The most distinctive residue of this site was the conserved serine on which acyl carrier proteins bear their phosphopantetheine arm. The target was an acyl carrier protein from Clostridia, and the binder was a nanobody. All structures were modelled, so every effect on binding described here is a prediction, not a measurement.

Target: MSCADKVKELIAKQLNKPVADITEEKDVKVDLGADSLDVVDMIMSFEDEFGISVPDEEAVNIKTVGDIIKLIDEKASK

Starting nanobody: QVQLQESGGGLVQAGGSLRLSCAASGSISDFIKTGWYRQAPGKQRELLASIYRNGRTNYADSVKDRFTISRDNAKNTVYLQINSLKPEDTAVYYCNSLSVDYSGELESYWGQGTQVTVSS

Co-folded model of the target and the binder:
Amino acid sequence: MSCADKVKELIAKQLNKPVADITEEKDVKVDLGADSLDVVDMIMSFEDEFGISVPDEEAVNIKTVGDIIKLIDEKASK
Amino acid sequence: QVQLQESGGGLVQAGGSLRLSCAASGSISDFIKTGWYRQAPGKQRELLASIYRNGRTNYADSVKDRFTISRDNAKNTVYLQINSLKPEDTAVYYCNSLSVDYSGELESYWGQGTQVTVSS
């Protein structure tokens, strides 16, 4: 399973949405209905799943699913 | 306005330990997450450890065997225990807190830092 596929699966689970709705251009708040606490919960899930640590300044800049995938790819490839 | 103040830094011999403290002017139970970072001269600031409101912790791989983050809500303080210190741990250590403002946006607040110097 690719990093992107796993990220979408975790987002779908957190927001209780079909994984098919979780596409890279979607804004997690505006398009998918996440609030700031949902974003933090998603980040905790990513940290656990991928064994990474996400600084707050990177977390506050997340907007789209694509932003998340890029961030996870960068952190996990180290 | 929230203010964070780090303390507990200083000069220590390699192999030694320190406990860093991050005291908050507001209630730390209102923070979603508190993190400890460090920055050595000429290097980028790096995240070391985080503690979330629900008590979950996260550690960078480089320090997870030696550092422990904890929280005491009654003393309004987050701690970082730093053990088995090495000269490469020499840096300014910062705490940072994440909260949600009235508009629902994430906001972060930084302390001024405390110097840790590890001599060989």
């Amino acid at each position: 399973m690719s990093c992107a596929d796993k990220v979408k699966e975790l987002i779908a689970k957190q927001l209780n949405k079909p994984v098919a709705d979780i596409t890279e251009e979607k804004d997690v708040k505006v398009d998918l209905g996440a609030d700031s606490l949902d974003v933090v919960d998603m980040i905790m899930s990513f940290e656990d799943e991928f064994g990474i640590s996400v600084p707050d300044e990177e977390a506050v800049n997340i907007k789209t699913v694509g932003d998340i995938i890029k961030l996870i790819d960068e952190k996990a490839s180290k | 306005q929230v203010q964070l103040q780090e303390s507990g830094g200083g000069l220590v011999q390699a192999g030694g330990s320190l406990r860093l403290s991050c005291a908050a002017s507001g209630s730390i139970s209102d923070f979603i997450k508190t993190g400890w970072y460090r920055q050595a001269p000429g290097k980028q600031r790096e995240l070391l450890a985080s503690i979330y409101r629900n008590g979950r912790t996260n550690y960078a791989d480089s320090v997870k065997d030696r550092f422990t983050i904890s929280r005491d809500n009654a003393k309004n303080t987050v701690y970082l225990q730093i053990n088995s210190l090495k000269p490469e741990d020499t840096a300014v250590y910062y705490c940072n807190s994440l909260s949600v403002d009235y508009s629902g946006e994430l906001e972060s607040y930084w302390g001024q830092g405390t110097q840790v110097t590890v001599s060989s």

Numbering runs sequentially along each chain, without an antibody scheme. On the target, the serine, Ser36, led into a helix bearing hydrophobic Leu37, Val40 and Met44, then acidic Glu47 and Asp48. A loop including Ile52 to Pro55 ran on to Asp56 and Glu57. The starting nanobody met this surface with all three CDRs and part of its framework. Each trial was made from, and compared with, the best design so far.

## Trial 1

Changing Tyr52 to His in CDR2 was expected to reduce affinity. The tyrosine had rested against the target's Val40 and Met44 and hydrogen-bonded to Glu47. Histidine kept Met44 and bonded to Asp41 instead, while the binder's Lys33 lost its packing against target Asp56. The smaller ring probably could not span both the hydrophobic patch and Glu47. Tyrosine stayed.

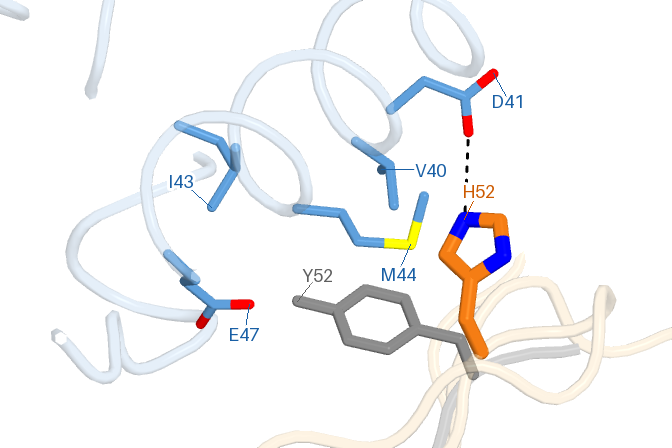
Tyr52 to His near target Val40, Asp41, Met44 and Glu47, with the old side chain gray, the new one orange and target residues blue. Dashes in these pictures mark polar contacts in a single prediction; the discussion ignores those that don't recur across predictions.

## Trial 2

Tyr52 to Leu was predicted to diminish binding sharply. No reliable binding pose emerged. Leucine is hydrophobic enough for the target's Val40 and Met44, but has neither a flat ring nor a hydroxyl for Glu47, suggesting that hydrophobicity alone was insufficient. The edit was dropped.

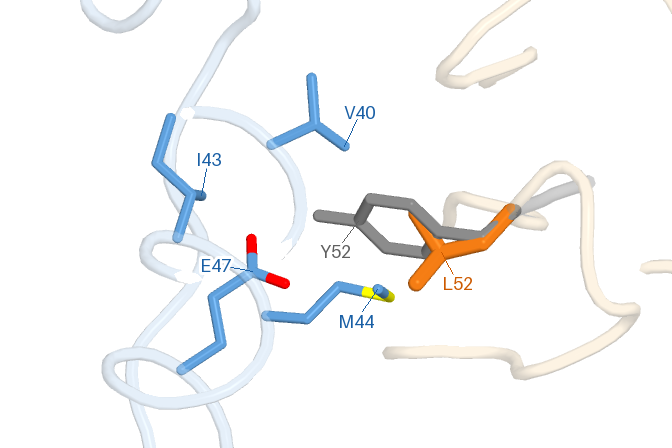
Tyr52 to Leu, laid onto the earlier design's pose, near target Val40, Met44 and Glu47.

## Trial 3

Together, Gly35 to Ser in CDR1 and Val100 to Ile in CDR3 were expected to enhance affinity. Binder position 35 made no stable target contact in either form. Val100 had touched the target's Ser36, whereas the larger isoleucine lay against Leu37, a better hydrophobic match. Meanwhile, binder Lys33 lost its backbone hydrogen bond to target Val54 and its packing on Asp56, and binder Tyr37 lost contact with target Pro55. Neither edit could be credited alone, and both were carried forward.

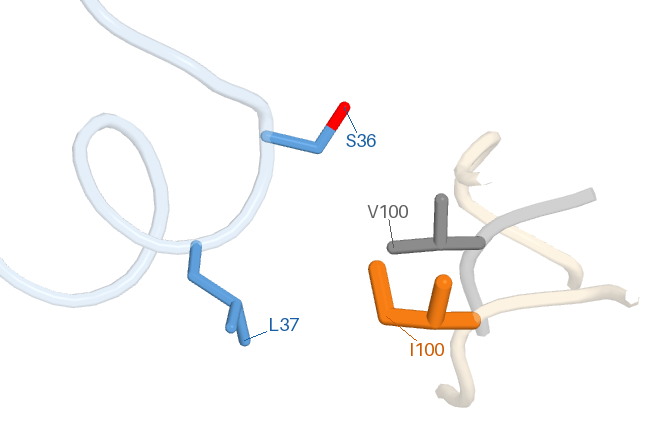
Val100 to Ile beside target Ser36 and Leu37.

## Trial 4

Ser35 to Gly in CDR1, combined with Thr57 to Pro in CDR2, was predicted to diminish binding. Neither position touched the target consistently, before or after. The binder's Lys33, Tyr37 and Leu106 regained contacts with target Val54, Pro55 and Val60, respectively, so contacts did not explain the decline. Glycine's flexibility or proline's backbone constraint may have been responsible. Ser35 and Thr57 remained.

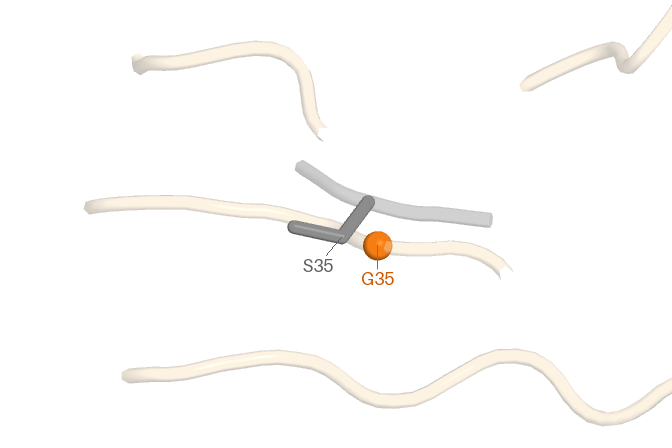
Ser35 to Gly, with no target residue close enough to be drawn.

## Trial 5

A large reduction in affinity was expected from the CDR2 pair Tyr52 to Trp and Asn58 to Gln. The complex could not be modelled with confidence. Asn58 had nestled against the target's Glu47 and Ser53, hydrogen-bonding to Ser53 and the backbone of Ile52. Glutamine's extra carbon may have misplaced the amide, or tryptophan may have been too bulky for the tyrosine's place on the helix. Both edits were discarded.

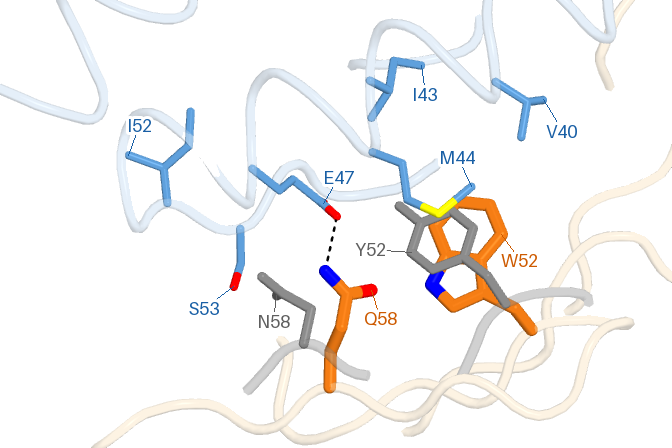
Tyr52 to Trp and Asn58 to Gln near target Val40, Met44, Glu47, Ile52 and Ser53.

## Trial 6

In CDR3, Leu98 to Lys was predicted to diminish binding greatly. Leucine had leaned on the target's Asp56, and the variant yielded no dependable pose. Lysine might seem a natural partner for aspartate, but the binder's Lys33 already paired with that residue, and partly burying a second positive charge may have been costly. Leucine was retained.

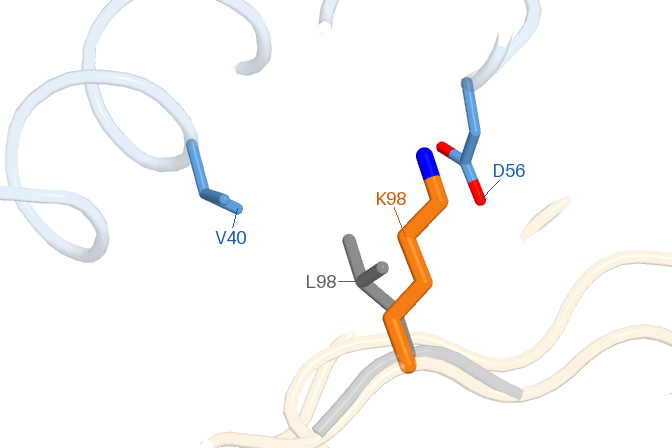
Leu98 to Lys, laid onto the earlier design's pose, near target Val40 and Asp56.

## Trial 7

Pairing Tyr52 to Trp in CDR2 with Leu106 to Ser in CDR3 was expected to reduce affinity severely. The binding mode became uncertain. Leu106 had covered the target's Ser36 and Val40, so the edits altered two residues that shared Val40. Serine offers little hydrophobic surface, and tryptophan lacks the hydroxyl that reached target Glu47, but their effects could not be separated. Neither was kept.

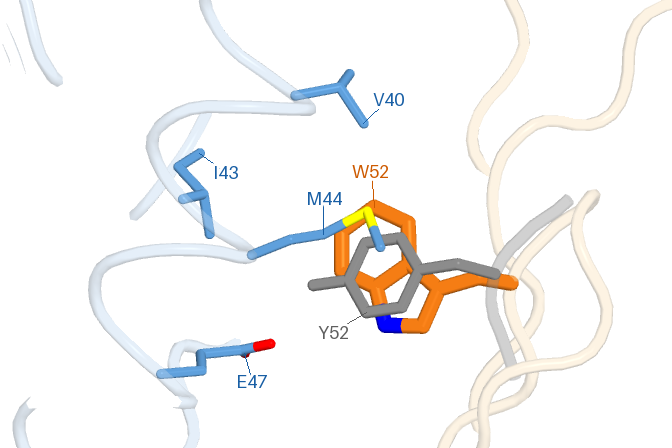
Tyr52 to Trp near target Val40, Ile43, Met44 and Glu47.

## Trial 8

With Asn58 to Asp, binding was predicted to diminish steeply. No convincing pose was found. Aspartate has nearly the shape of asparagine, but cannot donate a side-chain hydrogen bond to the backbone of target Ile52. It would also bring a negative charge beside target Glu47. Both features probably counted against it, and asparagine stayed.

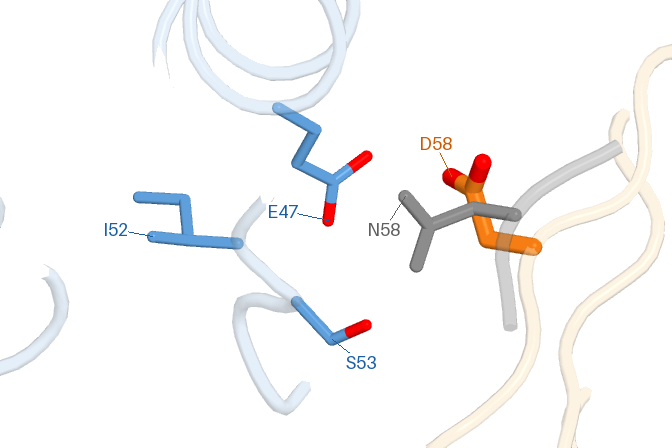
Asn58 to Asp beside target Glu47, Ile52 and Ser53.

## Trial 9

Arg56 to Ser in CDR2 was predicted to boost binding. Arginine had lain against the target's Met44 and Asp48 and formed a salt bridge with the latter, whereas serine only grazed Met44. The contacts therefore did not account for the gain. Possibly the salt bridge had not repaid the cost of immobilizing and desolvating a long, charged side chain. Ser56 joined the best design so far.

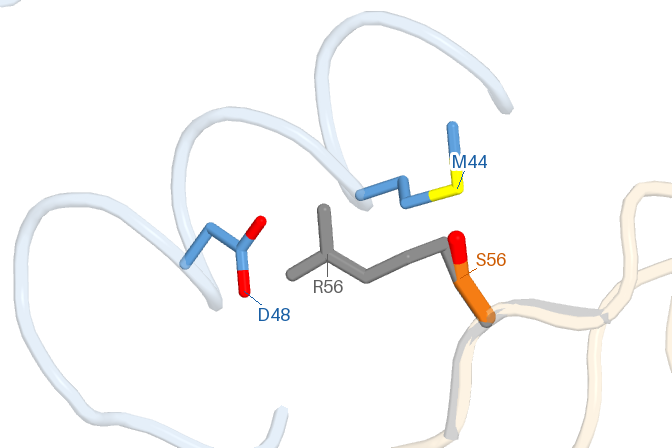
Arg56 to Ser near target Met44 and Asp48.

## Trial 10

Ile32 to Tyr in CDR1 was expected to reduce affinity substantially. Isoleucine had fitted against the target's Leu37 and Val40, and with tyrosine the nanobody could not be placed reliably. A long aromatic side chain with a polar tip probably suited this aliphatic patch poorly. Isoleucine was kept.

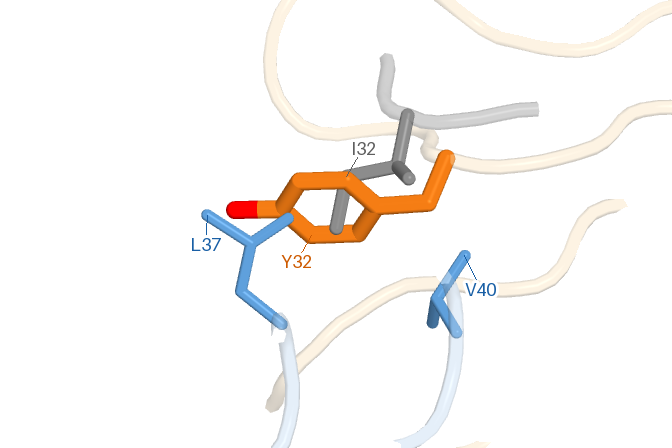
Ile32 to Tyr beside target Leu37 and Val40.

## Trial 11

For Tyr52 to Arg, the prediction was greatly diminished binding. The models gave no trustworthy pose. Arginine could in principle pair with the target's Glu47 or Asp48, but would be a poor substitute for a ring over Val40 and Met44. As with histidine and leucine, it seemed to supply only part of what tyrosine offered, and it was not adopted.

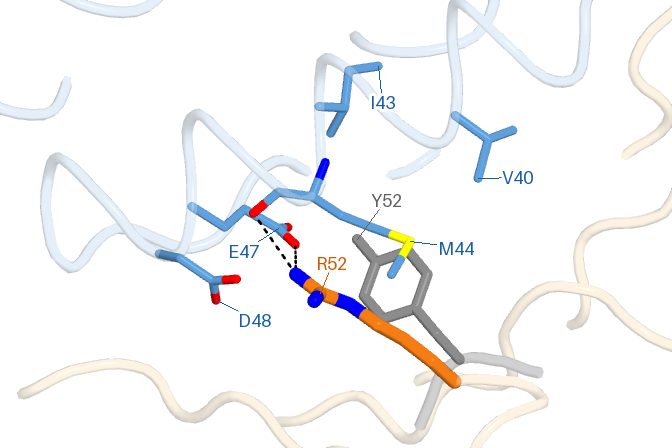
Tyr52 to Arg near target Val40, Met44, Glu47 and Asp48.

## Trial 12

Changing Lys33 to Asn in CDR1 was expected to reduce affinity drastically. Lysine had formed a salt bridge with the target's Asp56, and no well-defined pose survived the edit. Asparagine is shorter and neutral, so the result suggested that this particular charge pair helped anchor the nanobody. Lysine remained.

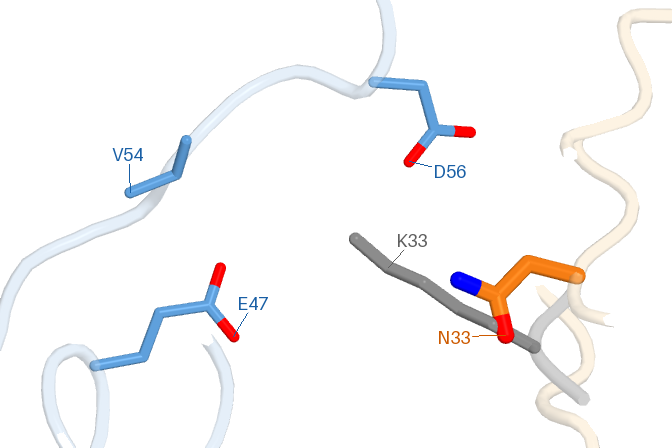
Lys33 to Asn near target Glu47, Val54 and Asp56.

## Trial 13

Asn58 to Met in CDR2 and Asn96 to Arg in CDR3 were jointly predicted to diminish binding by a wide margin. Methionine touched the target's Glu47, Ile52 and Ser53 but made neither of asparagine's hydrogen bonds. Binder Tyr59 also lost its backbone bond to target Ser53, and binder Asn54 lost contact with target Met44. Arg96 formed salt bridges with target Asp56 and Glu57, where asparagine had only brushed Asp56. These apparently did not offset the losses in CDR2, although neither edit was tested alone. Both were set aside.

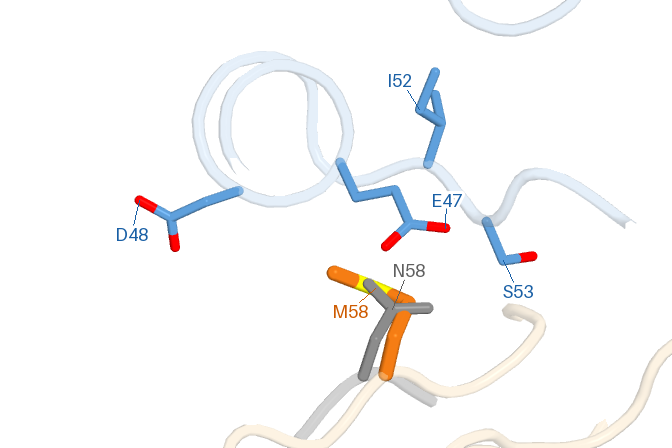
Asn58 to Met near target Glu47, Asp48, Ile52 and Ser53.

## Trial 14

Affinity was expected to be much reduced by Asn58 to Thr. Threonine still touched the target's Glu47, but lost the packing on Ser53 and the hydrogen bonds to Ser53 and Ile52. Its short, branched side chain probably could not reach those partners despite being polar. Asparagine was retained.

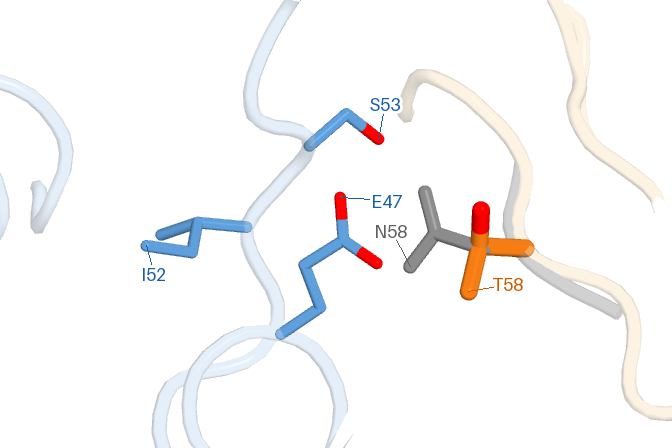
Asn58 to Thr beside target Glu47, Ile52 and Ser53.

## Trial 15

Asn58 to Tyr was predicted to diminish binding strongly. The pose could no longer be assigned with confidence. Tyrosine can form hydrogen bonds, but its hydroxyl would probably overshoot the target's Ile52 and Ser53. Taken together, the variants at this position pointed to a need for a neutral amide of asparagine's length, and the edit was dropped.

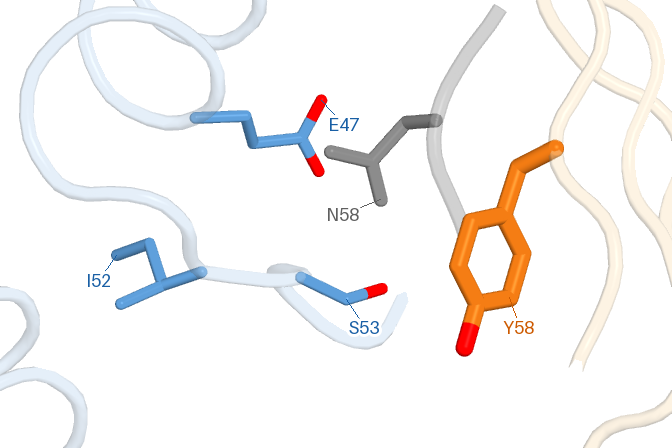
Asn58 to Tyr beside target Glu47, Ile52 and Ser53.

## Trial 16

Ser56 to Asn in CDR2 was expected to enhance affinity. Where serine had scarcely reached the target's Met44, asparagine packed against it and hydrogen-bonded to Asp48. It thus engaged both of the original arginine's partners with a compact, neutral side chain, which may explain its advantage. Asn56 was carried forward.

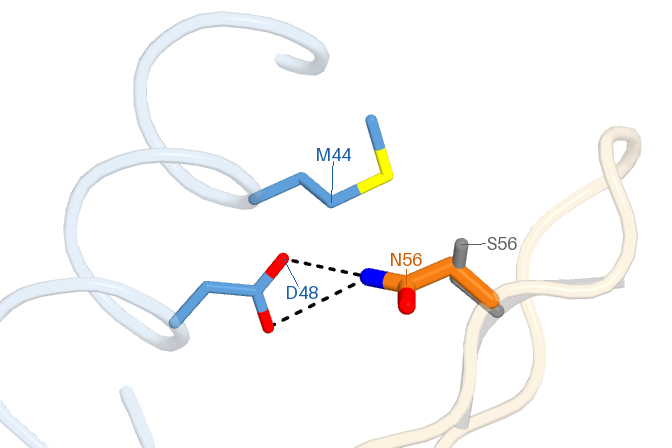
Ser56 to Asn near target Met44 and Asp48.

## Trial 17

A large drop in binding was predicted for Asp30 to Arg in CDR1. Aspartate had made no lasting target contact, yet the variant had no credible pose, so direct contacts offered no explanation. The charge reversal may have disturbed the loop that presented the binder's Ile32 and Lys33. Aspartate stayed.

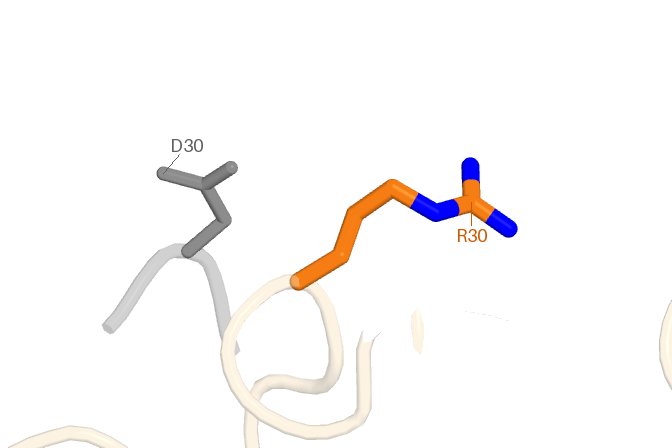
Asp30 to Arg, with no target residue close enough to be drawn.

## Trial 18

Arg53 to Val in CDR2 was expected to reduce affinity. Arginine had only skimmed the target's Leu37, and valine made no persistent contact. So small a change in contacts explained little, though the edit may have weakened attraction to the acidic target or altered the loop's shape. Arginine was kept.

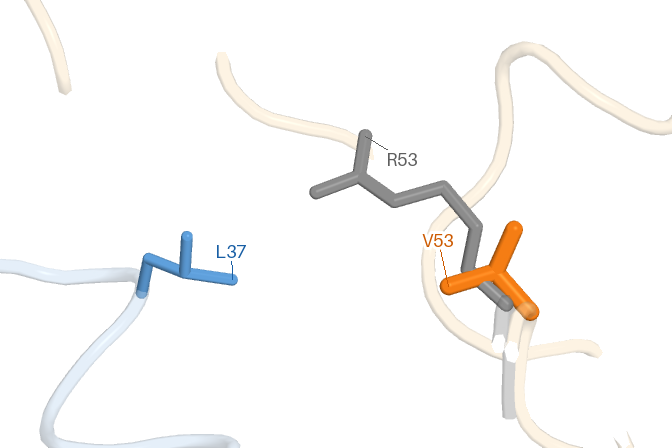
Arg53 to Val near target Leu37.

## The resulting design

The best design overall came from trial 16 and carried Gly35 to Ser, Arg56 to Asn and Val100 to Ile. Its interface was modelled with confidence, and it was predicted to bind far better than the starting nanobody.

Final nanobody: QVQLQESGGGLVQAGGSLRLSCAASGSISDFIKTSWYRQAPGKQRELLASIYRNGNTNYADSVKDRFTISRDNAKNTVYLQINSLKPEDTAVYYCNSLSIDYSGELESYWGQGTQVTVSS

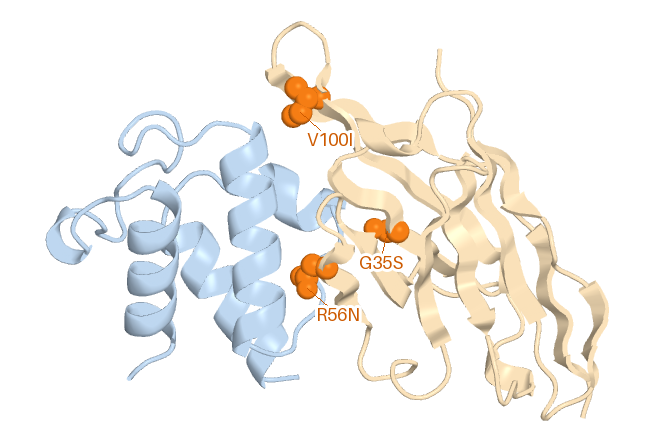
The whole final complex, with the target pale blue, the binder pale orange and the side chains that differ from the start as orange spheres.

## What the predictions favored

Along the target's helix, the predictions favored aliphatic binder residues around Val40, with Ile32 also covering target Leu37 and Leu106 covering target Ser36. Binder position 52 called for tyrosine, with its ring on target Val40 and Met44 and its hydroxyl at Glu47. At binder position 56, asparagine suited target Met44 and Asp48 better than serine or arginine. Ser35 and Ile100 were supported only as a pair.

Along the target's loop, the favored binder residue was Asn58, hydrogen-bonded to target Ile52 and Ser53. The backbones of binder Tyr59 and Ala60 added bonds to Ser53, and framework Leu47 lay across target Ser53 to Pro55. Target Asp56 was held by a salt bridge from binder Lys33, packing from Leu98 and a hydrogen bond from Tyr37 to its backbone.

The predictions argued against replacing the binder's Tyr52, Asn58 or Lys33, putting tyrosine at position 32, or assuming that residues with little target contact were free to change. They also argued against adding positive charge simply because the target is acidic: every variant that introduced a lysine or arginine was predicted to bind much more weakly.